# Design review: a nanobody against a DjlA N-terminal domain-containing protein

The target is a co-chaperone DjlA N-terminal domain-containing protein from Myxococcota.

Target sequence: MHEQDKAILQSLVSVAWADGAFEQREREMLEALIESFGASEEDAVEIRTYADKERTLEDIPLTELSADDRRLLIQHAVVLSWVDGVQHEKEIQFLERLREQLNIPEDEAKSLIEVANHRAKNLLKLLEEEAAKE

Starting nanobody, numbered sequentially along the chain: QVQLQESGGGLVQAGGSLRLSCAASGRIDGGYVMGWFRQAPGTEREFVAAIEVAFGIAYYADSVKGRFTISIDKAKNTVYLQMNSLKPEDTAVYYCAALKLEGGKFKNRYWGQGTQVTVSS

Nothing here has been tested at the bench: all structures and effects on binding are computed predictions.

## A50L

If A to L at position 50 is introduced into the binder, binding is predicted to weaken. This CDR2 alanine rests against target L127, and the leucine version cannot be placed reliably. The larger side chain may not fit, and the starting design remains the incumbent.

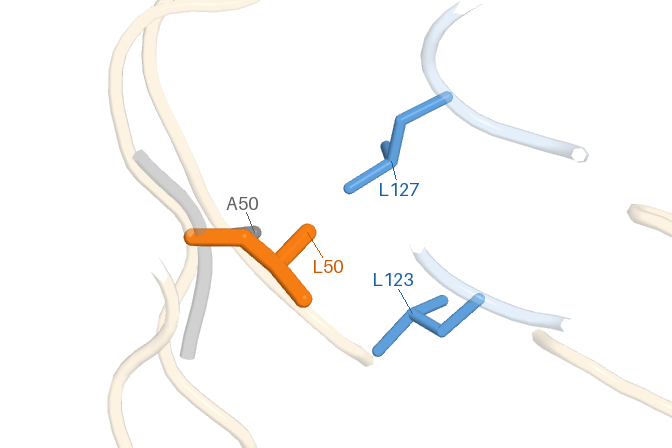
A to L at position 50 near target L123 and L127, with the old side chain gray, the new one orange and target residues blue. Throughout, dashed lines are the polar contacts of just the one model drawn; a bond that most other predictions lack is treated as absent in the text.

## A50V and G104L

The candidate with A to V at position 50 and G to L at position 104 is predicted to bind about as tightly as the incumbent. V50 keeps the contact with target L127, suggesting room for a modest enlargement. In CDR3, G104 only grazes target L126, whereas L104 lies against target H118 and N122. The added contact brings no net gain, and neither mutation is kept.

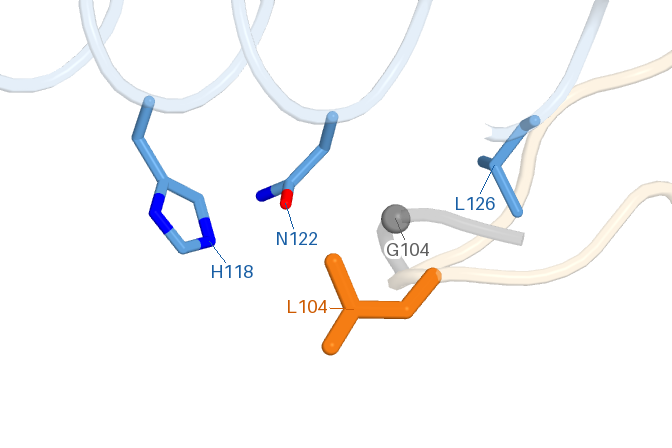
G to L at position 104 near target H118, N122 and L126, with the old binder laid onto the new pose.

## I57L, A58S and L99K

With I to L at position 57, A to S at position 58 and L to K at position 99, the modelled binder holds the target less firmly. In the incumbent's CDR2, I57 packs against target Q75, H76 and V79, and A58 brushes V79. L99 in CDR3 meets target E130. Lysine could in principle pair with that glutamate, but no dependable pose emerges, and the loss cannot be assigned to one mutation.

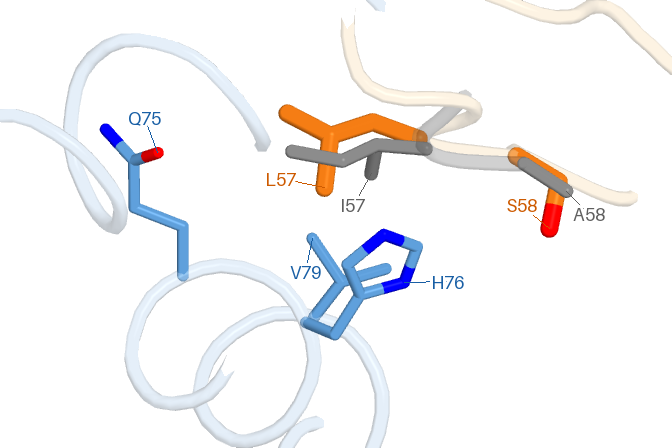
I to L at position 57 and A to S at position 58, overlaid on the earlier pose near target Q75, H76 and V79.

## F106S

On assessment, F to S at position 106 is predicted to perform like the incumbent. The CDR3 phenylalanine covers target L123, L126, L127 and E130, while serine only skims L126 and E130. Binder L101 now packs against target L126, which may offset the missing ring. The incumbent stays.

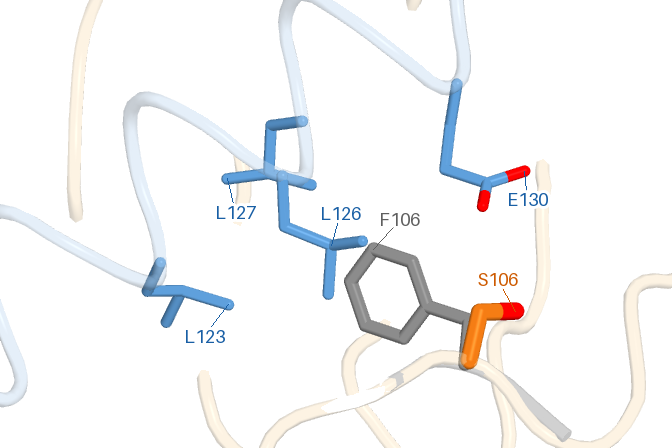
F to S at position 106 beside target L123, L126, L127 and E130.

## Y59R and F106Y

Set against the incumbent, Y to R at position 59 with F to Y at position 106 gives weaker predicted binding, and the pose is uncertain. Y59 in CDR2 lies on a nonpolar patch formed by target V79, A120, L123 and L124, probably a poor home for a charge. The hydroxyl added at binder position 106, near the target's leucines, could also contribute.

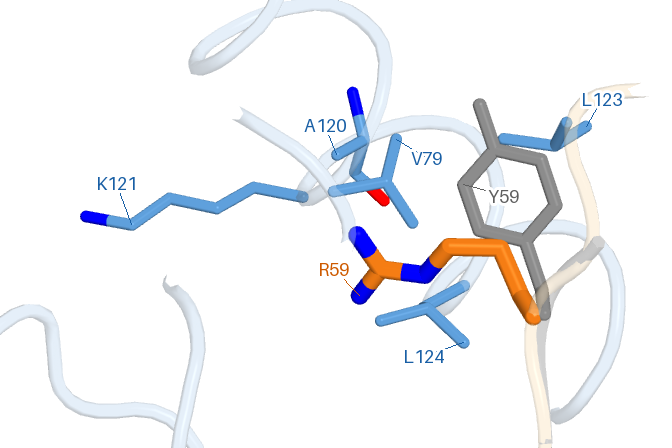
Y to R at position 59, overlaid on the earlier pose near target V79, A120, L123 and L124.

## Y59V and L101E

If the binder takes Y to V at position 59 and L to E at position 101, binding is expected to stay about the same. Valine keeps position 59 nonpolar, and L101 in CDR3 has only glancing contact with target L123 and L126 to lose. The candidate has no trustworthy pose, however, so contacts cannot explain the tie. Neither mutation is kept.

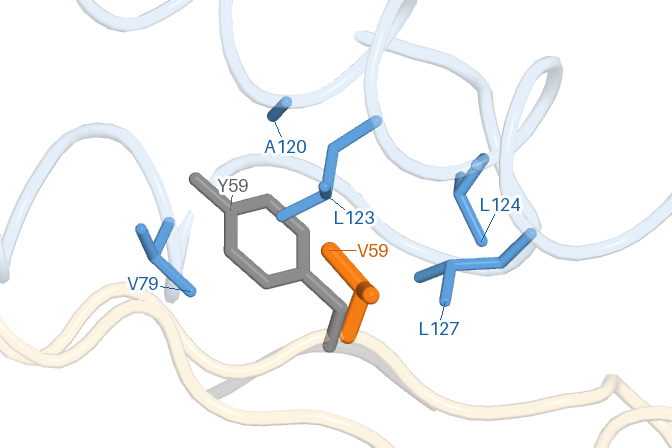
Y to V at position 59 near target V79, A120, L123 and L124.

## A50K

The A to K variant at position 50 is predicted to bind less tightly than the incumbent. Its placement is unresolved, but a long, charged side chain seems ill suited to alanine's spot against target L127. As with leucine, size may be the problem.

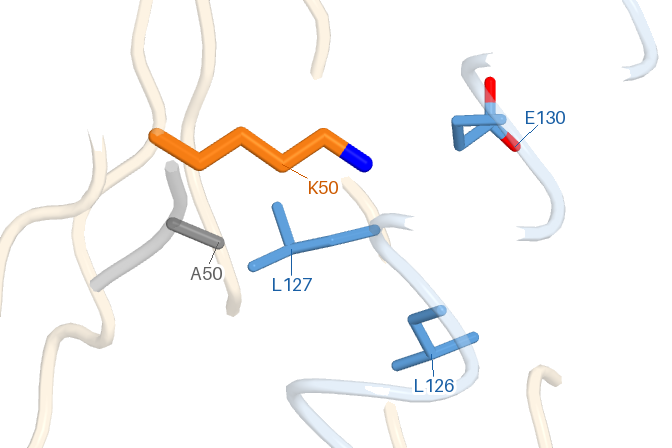
A to K at position 50 near target L126, L127 and E130.

## F55Y and Y59D

With F to Y at position 55 and Y to D at position 59, the predicted hold on the target loosens, and no reliable pose is found. F55 in CDR2 contacts target L72 and hydrogen-bonds to target H76 through backbone, both of which tyrosine could preserve. Aspartate facing the nonpolar patch is the likelier cause, though it is not tested alone.

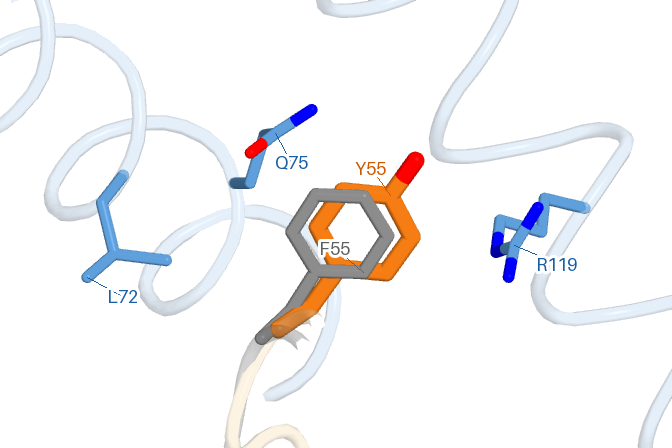
F to Y at position 55, overlaid on the earlier pose near target L72, Q75 and R119.

## G56E and R109K

Assessed together, G to E at position 56 and R to K at position 109 match the incumbent in predicted binding. CDR2 position 56 trades a faint touch on target H76 for one on target R25. In CDR3, K109 reproduces arginine's salt bridge to target E130, along with its proximity to the like-charged target K133. Framework S71 loses contact with target A32, and the incumbent stays.

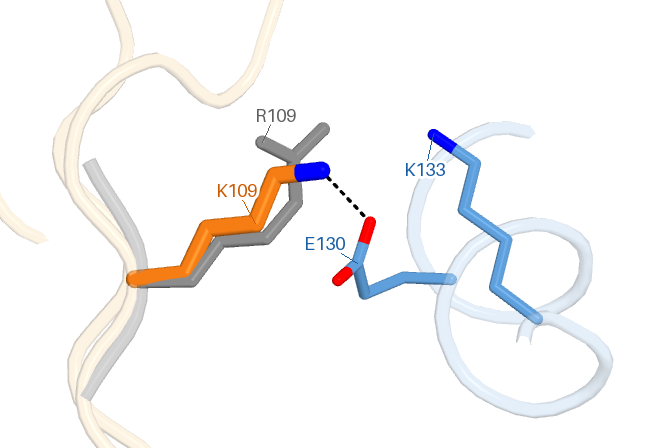
R to K at position 109 near target E130 and K133, with the old binder laid onto the new pose.

## E52G, I57L and G104M

Combining E to G at position 52, I to L at position 57 and G to M at position 104 gives a weaker predicted binder than the incumbent. E52 in CDR2 forms a salt bridge with target R119 and leans on target L123, and glycine has no side chain to do either. That is a plausible cost, but an uncertain pose and two other mutations leave the cause open.

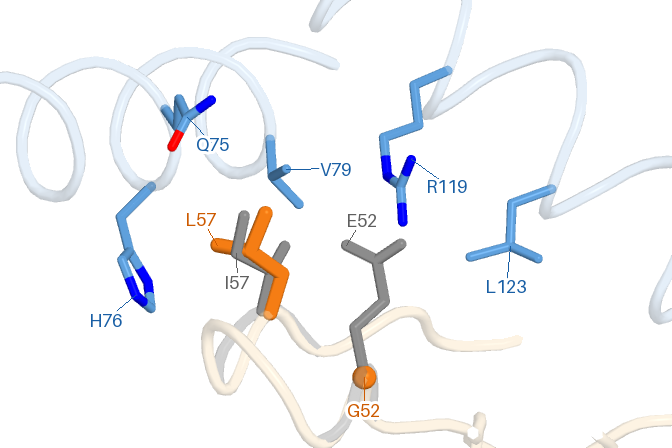
I to L at position 57 and E to G at position 52, overlaid on the earlier pose near target H76, V79 and R119.

## I57F

If I to F at position 57 is introduced, binding is predicted to improve. Phenylalanine keeps isoleucine's contacts with target Q75, H76 and V79 and also reaches L72, so the broad ring appears to cover this helix face better. In the framework, K65 gains a hydrogen bond to the backbone of target W82, and S71 gains one to target E35. This candidate becomes the incumbent.

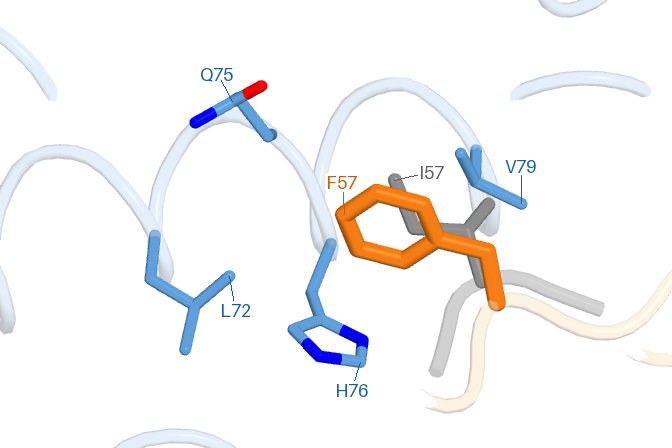
I to F at position 57 against target L72, Q75, H76 and V79.

## A50V, Y59F and F106H

The candidate carrying A to V at position 50, Y to F at position 59 and F to H at position 106 is predicted to bind far less tightly than the incumbent. All three sit along the target helix bearing L123, L124 and L127. Each position has accepted a substitution before, so changing them together may be too much, but there is no dependable pose to show why.

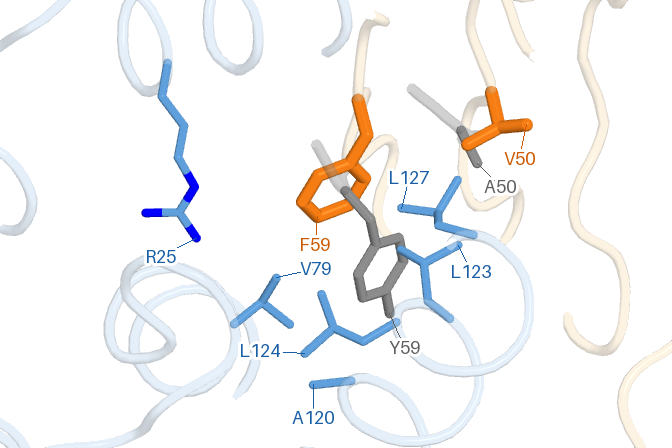
Y to F at position 59 and A to V at position 50 near target V79, L123, L124 and L127.

## A58Y and Y59M

With A to Y at position 58 and Y to M at position 59, the modelled binder grips less firmly. Y58 reaches target M29, while M59 keeps target L123 and L124 and adds L127, but gives up V79 and A120. Binder F55 and F57 both leave target L72 for R119, and F57 also loses target Q75. This shift of CDR2 probably costs more than the new contacts return.

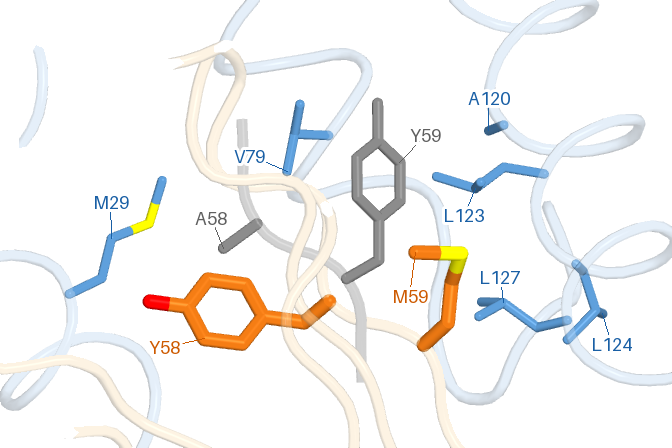
Y to M at position 59 and A to Y at position 58 near target M29, V79, L123, L124 and L127.

## V33R

Assessed alone, V to R at position 33 falls far below the incumbent in predicted binding. This CDR1 valine sits against target L123, and the arginine version has no settled pose. A bulky, charged group likely disrupts a close hydrophobic fit.

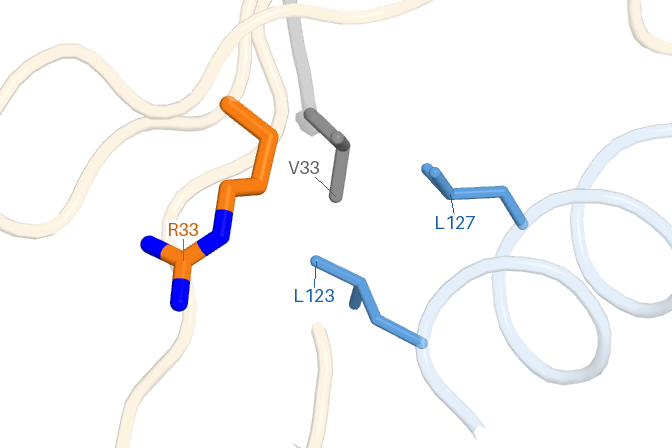
V to R at position 33 near target L123 and L127.

## E52Y, F57L and R109K

Against the incumbent, E to Y at position 52, F to L at position 57 and R to K at position 109 together give much weaker predicted binding. The pose is unreliable, but the binder gives up both the charge that pairs with target R119 and the ring spanning target L72 to V79. K109 preserved its salt bridge earlier, making it the least likely cause.

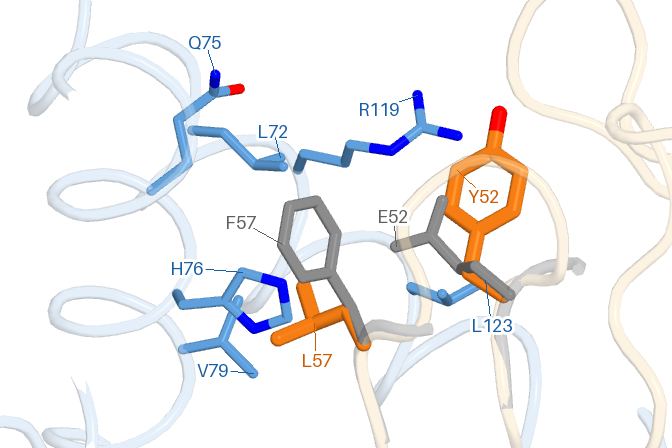
F to L at position 57 and E to Y at position 52, overlaid on the earlier pose near target L72, V79 and R119.

## G30D, F55Y and G104D

If the binder receives G to D at position 30, F to Y at position 55 and G to D at position 104, binding is predicted to improve. The contacts do not explain the gain. Position 30 in CDR1 still makes no lasting contact, Y55 repeats phenylalanine's interactions with target L72 and H76, and D104, like glycine, only grazes target N122 and L126. All three mutations pass into the new incumbent.

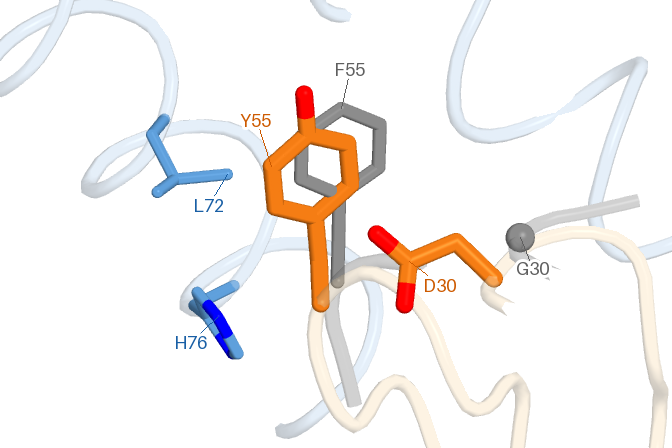
F to Y at position 55 and G to D at position 30, shown with target L72 and H76.

## Y59A

The Y to A variant at position 59 is predicted to bind far less tightly than the incumbent, and it cannot be positioned with confidence. Tyrosine here covers target A120, L123 and L124, a patch that alanine is probably too small to fill. The earlier tie involving valine leaves open whether a ring is strictly needed.

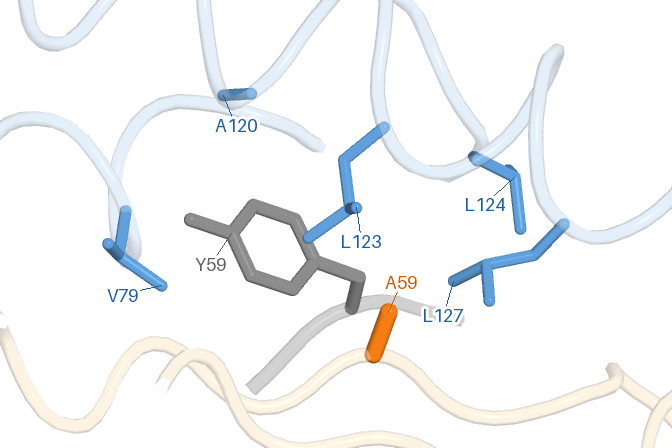
Y to A at position 59 near target A120, L123 and L124.

## G56L and K105E

With G to L at position 56 and K to E at position 105, the modelled binder holds the target far more firmly. Where glycine only brushes target H76, L56 packs against target S36 and F37, and framework T69 gains contact with target A32. CDR3 position 105 skims target L126 both before and after. The new hydrophobic packing is the more visible explanation, but the charge reversal may also contribute. Both mutations are kept.

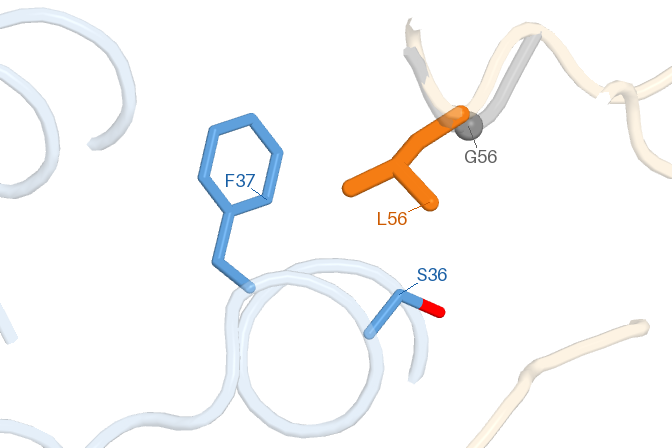
G to L at position 56 against target S36 and F37.

## The resulting design

This last candidate is the best overall, with a confidently modelled interface and far stronger predicted binding than the start. It differs from the start by D30, Y55, L56, F57, D104 and E105.

Final sequence: QVQLQESGGGLVQAGGSLRLSCAASGRIDDGYVMGWFRQAPGTEREFVAAIEVAYLFAYYADSVKGRFTISIDKAKNTVYLQMNSLKPEDTAVYYCAALKLEGDEFKNRYWGQGTQVTVSS

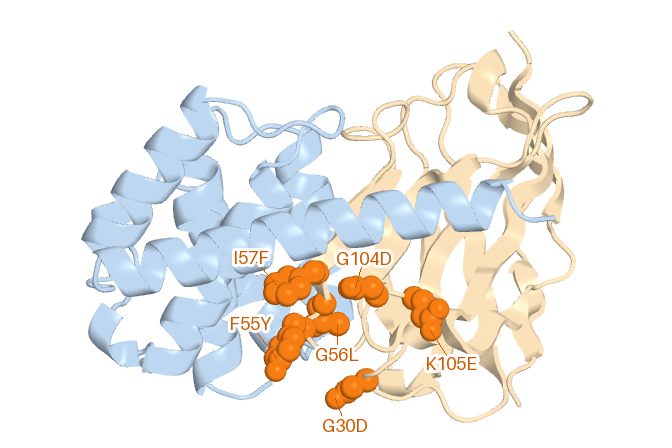
The final complex, with the target pale blue, the binder pale orange and side chains that differ from the start as orange spheres.

## What this target wants

The predictions favor nonpolar cover for the target's L123, L124 and L127, supplied by binder V33, F37, F47, A50, Y59 and F106. Positions 33 and 50 do best small and uncharged, and nothing tried at 59 beats tyrosine. Position 106 appears more forgiving, since it accepts serine.

In CDR2, they favor aromatic rings at 55 and 57 against the target helix running from L72 to V79. Leucine at 56, tested only alongside E105, extends the packing to target S36 and F37.

Around this core, the modelled salt bridges are worth keeping: binder E52 with target R119, binder R19 with target E35, and a positive residue at binder 109 with target E130. In the final model, binder D104 also hydrogen-bonds to target N122, and the framework adds hydrogen bonds to target E35, S36 and the backbone near W82 and E130.

The predictions argue against long or charged side chains at 33 and 50, and against alanine at 59. Charge at 59, leucine at 57 and removal of E52 also look unfavorable, although each is seen only together with other mutations.